Interviewer: The target is an Rha family transcriptional regulator from Enterobacterales. Its sequence is: MSERTLTLAGTGKQPMMSSREIAEVVNKNHADVCRDIRAMLAKLYGGDERDYIRKADLLYLTNQCVNCLQYNTDNPNAWEYQLDYEHSECLVTGYDAVRRMAMIKHWQKLKKEVEPPPVSYHSPRTCNSGG

The starting design is a 90-residue minibinder: SYDMRVEELRKILERMRKYKISKSLKEEVDDLANAVDMVNSEEELKELAKDIYKSLKKIYKKGAKEDLPETEKAMKEVKKVYKVVEKVLQ

A model of the two together, with the target as the first chain:
Amino acid sequence: MSERTLTLAGTGKQPMMSSREIAEVVNKNHADVCRDIRAMLAKLYGGDERDYIRKADLLYLTNQCVNCLQYNTDNPNAWEYQLDYEHSECLVTGYDAVRRMAMIKHWQKLKKEVEPPPVSYHSPRTCNSGG
Amino acid sequence: SYDMRVEELRKILERMRKYKISKSLKEEVDDLANAVDMVNSEEELKELAKDIYKSLKKIYKKGAKEDLPETEKAMKEVKKVYKVVEKVLQ
């Protein structure tokens, strides 16, 4: 159970990253990303990977953290997943460091677009983490 | 069995996506690969196979208009997809 239910405090318009966007960010084929997502979901929520194909109640099952939707209504097979921050980061833990860093940077970009930027403030990297 | 045919299609489409082809053509191939991964029964494979004919025709038309170095290699893989589809629909 999440502390303070923080994931829900930003409900409504919480940023989500689509599997197609993830694929572009990490330079992987979308179908491969979707397979990785189904594998992750099966491990997290049980069942078989096939249970997550076009799963209509995925938002409900994952408490608003993961969605499955059609991104092209003219193509009955044009489906994608949408992941919140936590699940997208969980997904990329199995990827190489370059891909993981790409995801981290992309989420930082999305966070800036949702939150106001700091005024006249440059946050240096923690290049000297304690010493 | 249908699992074998799905795996055949997946491998062919994976090879196609590695070639240096246009983004538009790669997206068509990627949509097809995703559709193949979503097959969950023999009946679904047969339905997909019927749709694939339309996708293959669209892919051929796009490929014929492209002058990228590896487009012809990708088009040869499309012919292999067609052969698997024929086996599924027989």
């Amino acid at each position: 159970m999440s502390e303070r239910t923080l994931t829900l405090a930003g409900t409504g318009k919480q940023p989500m990253m689509s599997s197609r966007e993830i694929a572009e960010v990490v330079n992987k084929n979308h179908a491969d990303v979707c397979r990785d997502i189904r594998a992750m979901l099966a491990k997290l929520y049980g069942g078989d990977e096939r249970d997550y194909i076009r799963k209509a109640d995925l938002l409900y099952l994952t408490n608003q953290c993961v969605n499955c939707l059609q991104y092209n209504t003219d193509n009955p097979n044009a489906w994608e997943y949408q992941l919140d921050y936590e699940h997208s980061e969980c997904l990329v833990t199995g990827y190489d460091a370059v891909r993981r860093m790409a995801m981290i940077k992309h989420w930082q970009k999305l966070k800036k677009e949702v939150e106001p930027p700091p005024v006249s403030y440059h946050s240096p990297r923690t290049c000297n983490s304690g010493g | 069995s249908y699992d074998m045919r799905v795996e055949e299609l997946r491998k062919i489409l994976e090879r196609m996506r590695k070639y240096k082809i246009s983004k538009s053509l790669k997206e068509e191939v990627d949509d097809l690969a995703n559709a193949v991964d979503m097959v969950n029964s023999e009946e679904e494979l047969k339905e997909l196979a019927k749709d694939i004919y339309k996708s293959l025709k669209k892919i051929y038309k796009k490929g014929a208009k492209e002058d990228l170095p590896e487009t012809e290699k990708a088009m040869k893989e499309v012919k292999k997809v067609y052969k698997v589809v024929e086996k599924v629909l027989q």

What is the site on the target like?

Designer: It spans helices, loops and a strand. It includes the arginines R35, R38, R50 and R54, the acidic E24 and D32, the polar N29 and N77, and the hydrophobic A31, I53 and W79. Structures and outcomes here are in silico predictions, a model's view of the interface rather than measurements.

Interviewer: What does E44→V do in the binder's third helix?

Designer: The starting design has no reliable placement on the target, so E44 has no contacts to describe. The mutation is computed to be unfavorable. The mutant cannot be placed either, which leaves the cause unknown, and E44 stays.

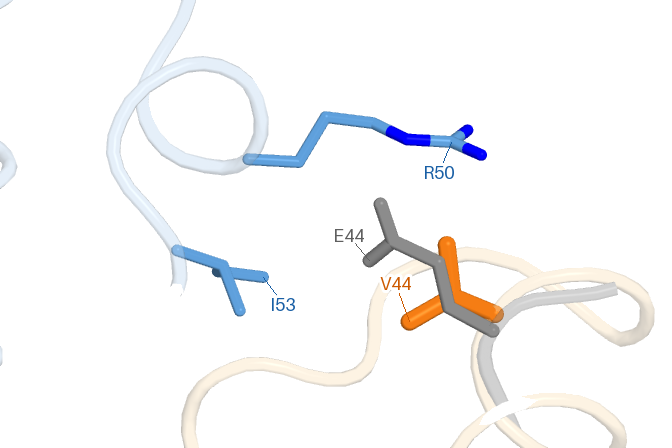
E44→V near target R50 and I53, with the old binder laid onto the new pose, the old side chain gray, the new one orange and target residues blue. In every panel, a dashed line is a polar contact in that particular model; some don't hold up in repeat predictions, and the text doesn't count them.

Interviewer: And R5→Y in the first helix, with D51→N in the third?

Designer: Again the old contacts are unknown. The modelled interface improves, and this mutant becomes the current lead. It now settles into a pose, yet neither new residue consistently touches the target. The effect may be indirect, and neither mutation can be credited alone.

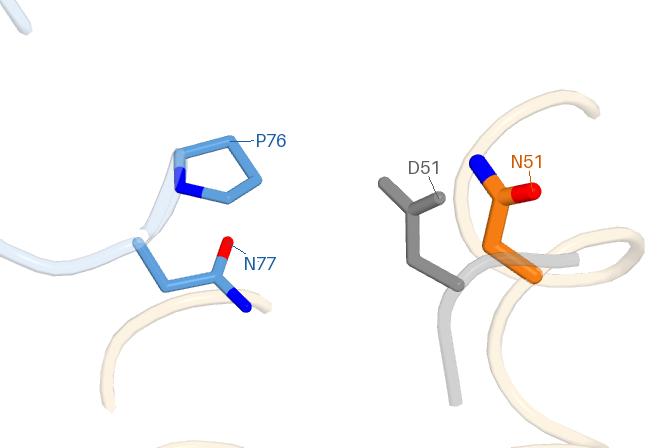
D51→N, shown with target P76 and N77.

Interviewer: What about N40→L, in a binder loop?

Designer: N40 lies against target R50 and I53 and hydrogen-bonds to the R50 backbone. The change is computed to be favorable and joins the current lead. Leucine gives up the hydrogen bond but keeps both neighbors, probably because it suits I53 and the hydrocarbon stem of R50.

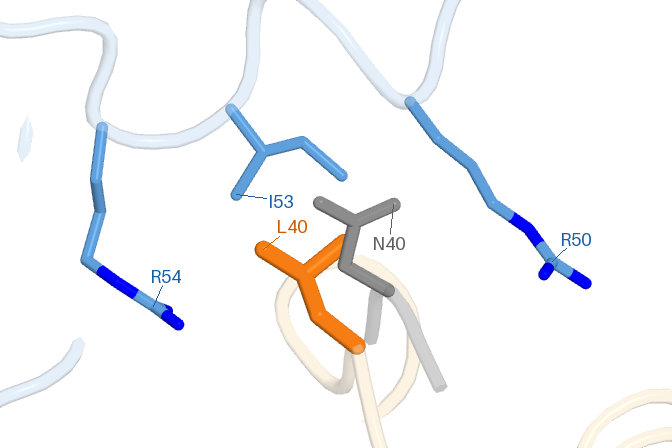
N40→L beside target R50, I53 and R54.

Interviewer: How does M38→I fare together with E72→I?

Designer: M38, in the binder's second helix, nestles against target I53, R54 and W79, and its backbone hydrogen-bonds to R54. E72, in the fourth helix, has no lasting contact. The modelled interface deteriorates. I38 loses the packing against R54 but keeps the rest, while I72 remains uninvolved. A branched side chain may fit less well than flexible methionine, though the two mutations are not separated.

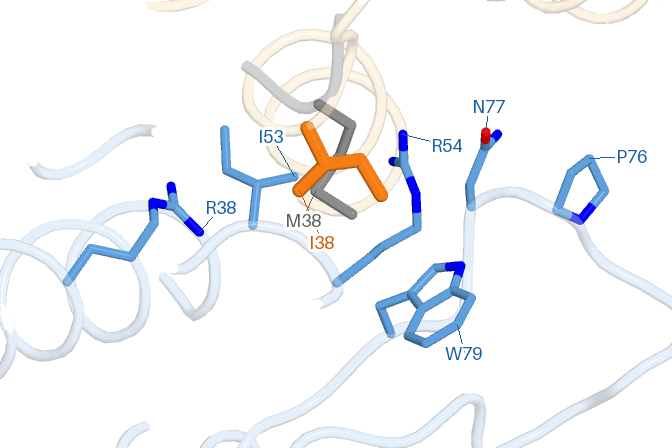
M38→I among target residues including I53, R54 and W79.

Interviewer: What happens with E44→D?

Designer: In the current lead, E44 forms a salt bridge with target R54. Shortening it is computed to be unfavorable. Aspartate still makes the bridge, so the contacts do not explain this, although glutamate's extra reach may allow better geometry.

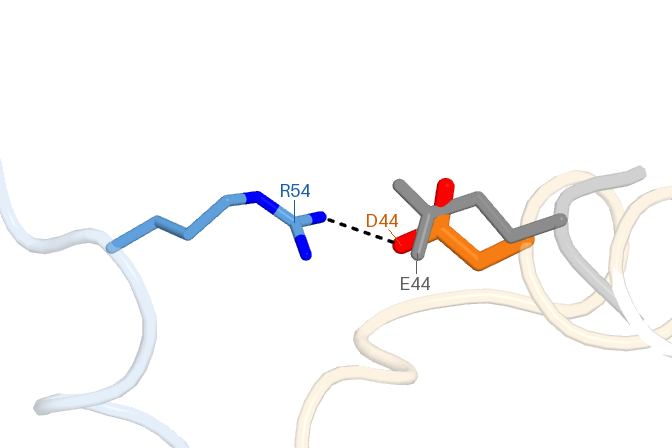
E44→D beside target R54.

Interviewer: And L40→N with K50→E?

Designer: L40 rests on target R50 and I53, while the binder's own K50, in the third helix, has no steady partner on the target. Here the modelled interface deteriorates. The restored asparagine touches only I53, and E50 gains no contact. That fits the earlier preference for leucine, though the charge reversal may contribute.

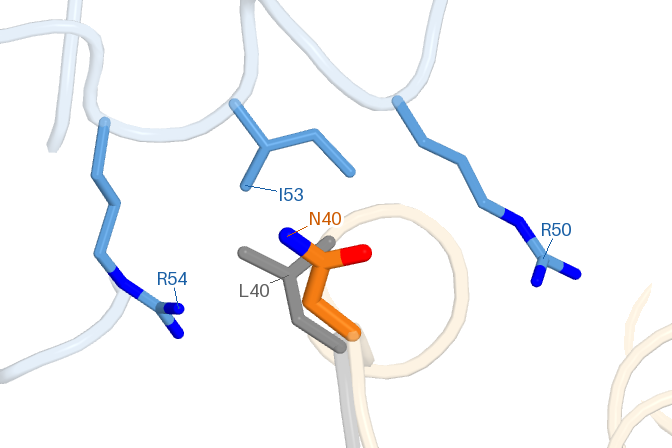
L40→N with target R50, I53 and R54.

Interviewer: What of A33→Y and D37→M, both in the second helix?

Designer: A33 grazes target R35. D37 lies against R35 and forms salt bridges with both it and target R38. The pair is computed to be strongly unfavorable, leaving no dependable pose. Methionine cannot pair with those positive charges, and tyrosine may be too bulky; either could be responsible.

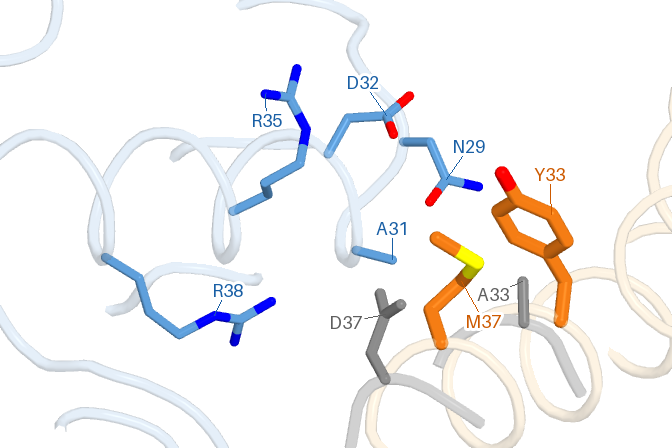
D37→M and A33→Y near target A31, R35 and R38.

Interviewer: How about R10→Q with M38→Y?

Designer: R10, in the first helix, sits near the similarly charged target R35, and M38 covers I53, R54 and W79. The modelled interface deteriorates sharply. Q10 only brushes target R35 and R50. Y38 keeps methionine's neighbors and adds N77, but loses the backbone hydrogen bond to R54, perhaps because the ring displaces the helix.

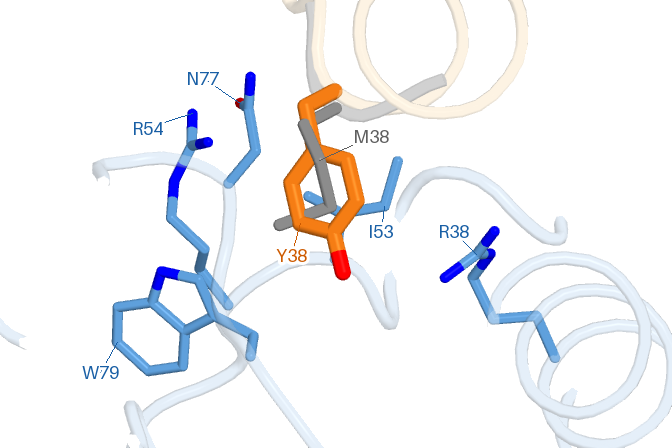
M38→Y amid target I53, R54, N77 and W79.

Interviewer: And D30→W with M38→F?

Designer: D30, in the second helix, touches and hydrogen-bonds to target N29, while M38 occupies its patch around I53. This mutant is computed to be highly unfavorable, and its placement becomes uncertain. Two large rings may crowd the surface, and the aspartate's hydrogen-bond acceptors are gone as well.

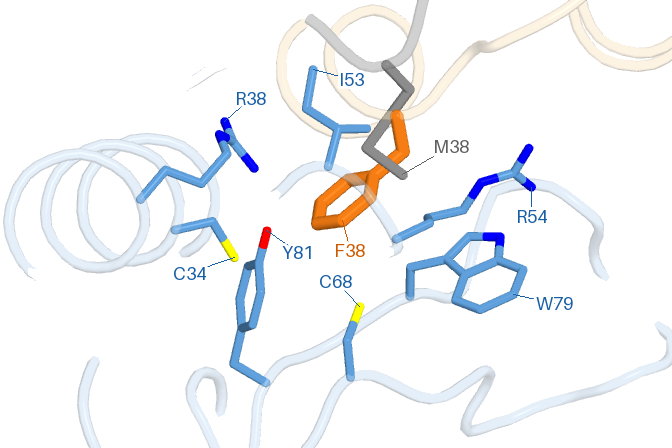
M38→F with target residues including I53, R54 and W79.

Interviewer: What does M38→Y do alone?

Designer: It starts from the same methionine contacts with target I53, R54 and W79. The modelled interface deteriorates, though less than when R10→Q accompanies it. Tyrosine retains those contacts and the backbone hydrogen bond, so no lost partner explains the result. I infer that its rigid shape fits less well.

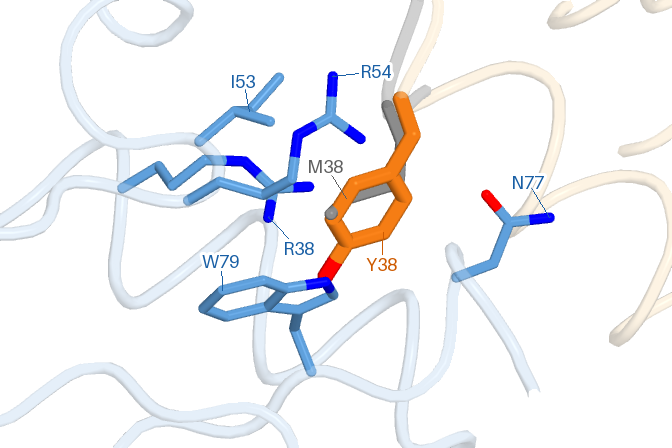
M38→Y beside target R38, I53, R54, N77 and W79.

Interviewer: What about E44→P?

Designer: That replaces the glutamate paired with target R54. It is computed to be very unfavorable, and the binder no longer has a reliable pose. Proline removes the charge and tends to disrupt helices, and both effects may matter.

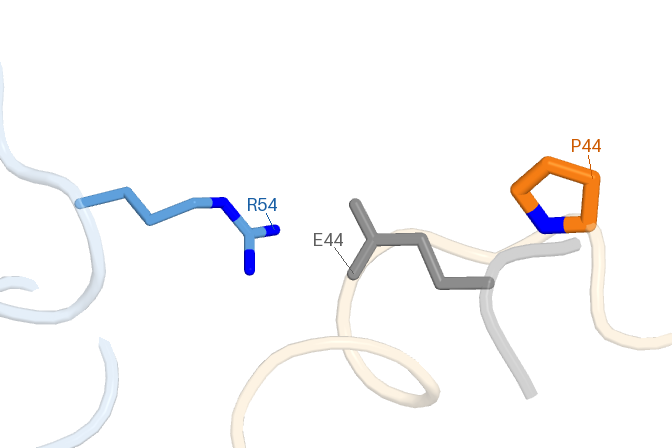
E44→P near target R54, with the mutant laid onto the earlier design's pose.

Interviewer: And R10→K with A35→L?

Designer: R10 is close to target R35, and the binder's A35, in the second helix, just reaches target N77. The modelled interface deteriorates greatly, with no trustworthy placement left. Lysine preserves the positive charge, so crowding by leucine is a plausible cause, but nothing isolates it.

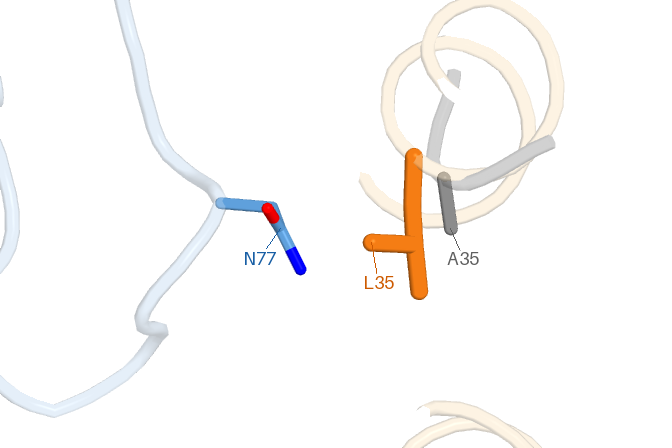
A35→L beside target N77.

Interviewer: How does N34→S fare?

Designer: N34, also in the second helix, sits against target A31 and hydrogen-bonds to the N77 backbone. Serine is computed to be unfavorable. It keeps A31 but loses that bond, probably because it is shorter. Elsewhere, binder D30 gains hydrogen bonds to the backbone of target H30 and A31, while binder D3 loses its salt bridge to R50.

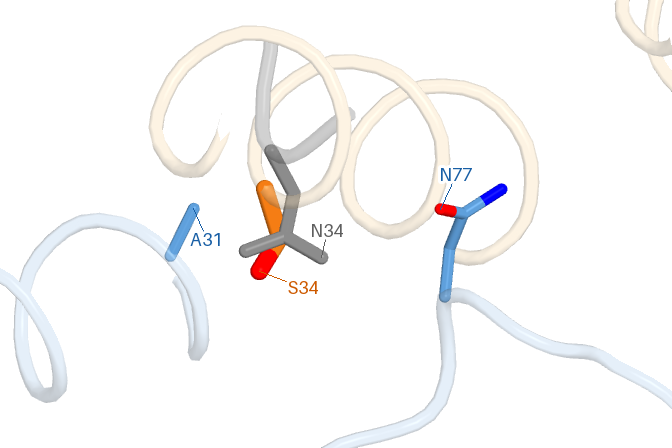
N34→S with target A31 and N77.

Interviewer: What comes of A35→N with M38→V?

Designer: A35 lightly touches target N77, and M38 spans I53, R54 and W79. The modelled interface deteriorates markedly. N35 sits more fully against N77, but V38 keeps only I53 and the backbone bond to R54, and binder D37 loses its bridge to target R38. Valine is probably too short to cover the patch.

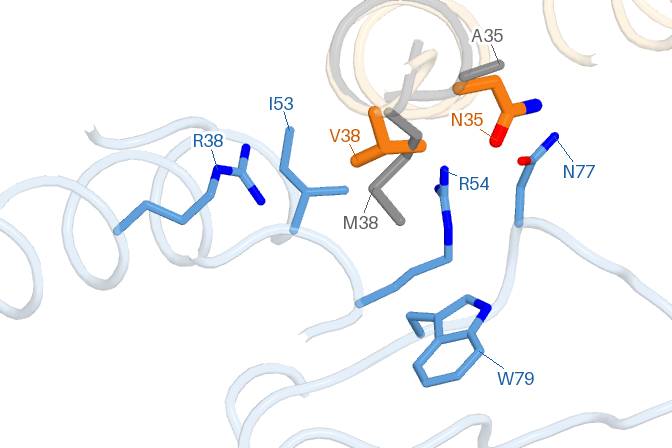
M38→V and A35→N near target I53, R54, N77 and W79.

Interviewer: And D3→E, in the first helix?

Designer: D3 forms a salt bridge with target R50. The modelled interface is essentially unchanged, so the current lead keeps aspartate. Glutamate makes the same bridge, suggesting that either length serves here.

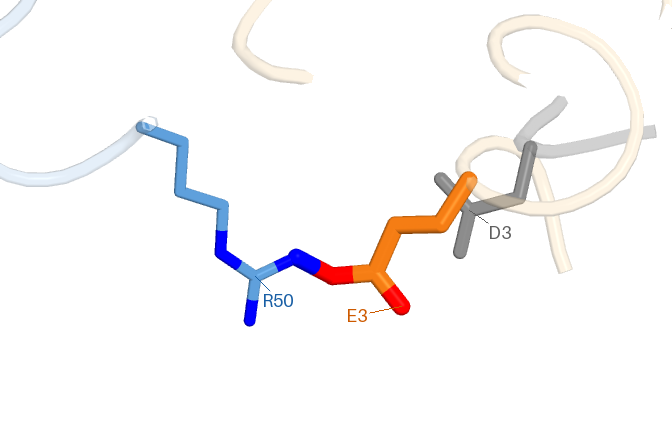
D3→E beside target R50.

Interviewer: What does M38→T do?

Designer: It replaces the methionine lying across target I53, R54 and W79, and is computed to be strongly unfavorable. Threonine keeps I53 and the backbone bond and adds a hydrogen bond to R54, but no longer packs against R54 or W79. The pose shifts: binder D30 meets target H30, while D3 and D37 lose their bridges to R50 and R38, respectively. The new polar contact apparently cannot replace the hydrophobic coverage.

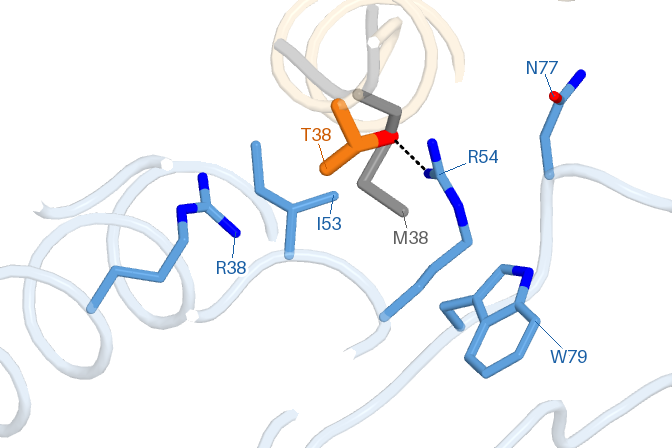
M38→T among target R38, I53, R54 and W79.

Interviewer: How about D30→T with L40→E?

Designer: D30 hydrogen-bonds to target N29, and L40 leans on R50 and I53. The modelled interface deteriorates severely, and no clear pose emerges. Glutamate may be poorly suited beside I53 despite the nearby arginine, or threonine may fail to replace the aspartate's interactions.

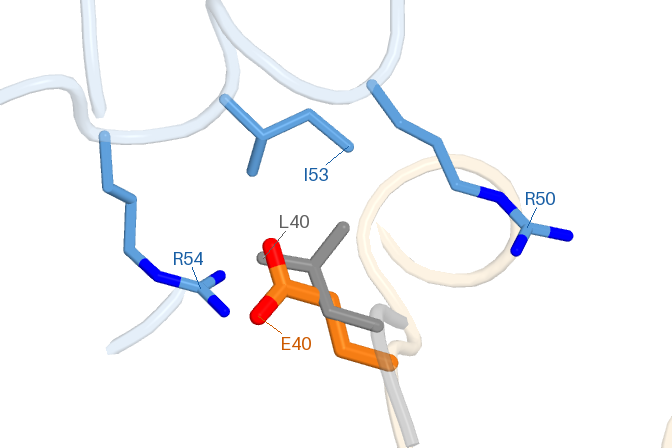
L40→E near target R50, I53 and R54.

Interviewer: And R10→L with A33→V?

Designer: R10 holds a positive charge near target R35, which A33 only skims. The modelled interface improves greatly, making this mutant the current lead. L10 just brushes R35, and V33 sits against target A31. Binder R17 now touches N29, and binder K23 bridges to E24, although binder E27 also comes near that acid. The D3 bridge to R50 and M38's packing against R54 are lost. Reduced repulsion and added hydrophobic contact probably help, but their shares are unknown.

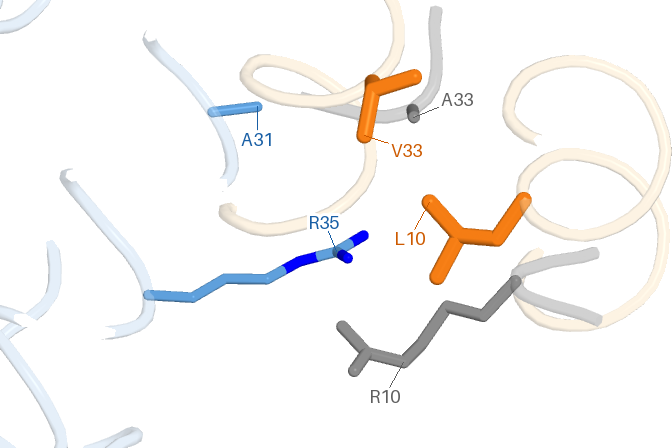
A33→V and R10→L with target A31 and R35.

Interviewer: Which design is best overall?

Designer: That one, carrying R5→Y, R10→L, A33→V, N40→L and D51→N. Its interface is confidently predicted, and computed to be far more favorable than the start's. Its sequence is: SYDMYVEELLKILERMRKYKISKSLKEEVDDLVNAVDMVLSEEELKELAKNIYKSLKKIYKKGAKEDLPETEKAMKEVKKVYKVVEKVLQ

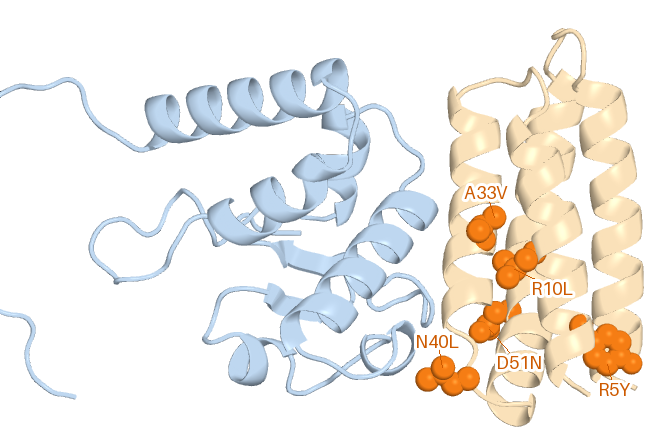
The whole final complex, with the target pale blue, the binder pale orange and side chains that differ from the start as orange spheres.

Interviewer: So what does this target want from a binder?

Designer: The predictions favor an interface carried by the second helix and the residues just after it. At binder position 38 they favor long, flexible methionine, which in the final design covers target I53, N77 and W79 and hydrogen-bonds to R54 through its backbone. Leucine at 40 extends that patch over R50 and I53.

They also favor acids facing the target's arginines: D37 for R35 and R38, and glutamate rather than aspartate at 44 for R54. Binder E14, R17 and K23 add bridges to target R35, D32 and E24, respectively, though no mutant tests them. Around target A31, the preferred binder residues are D30, V33 and N34, with the valine introduced alongside an uncharged leucine at 10, near R35.

The predictions argue against tyrosine or threonine at 38, serine at 34 and proline at 44. With less certainty, because the mutations come in pairs, they also disfavor other branched or aromatic residues at 38, bulky ones at 30, 33 or 35, an acid at 40, and losing the charge at 37.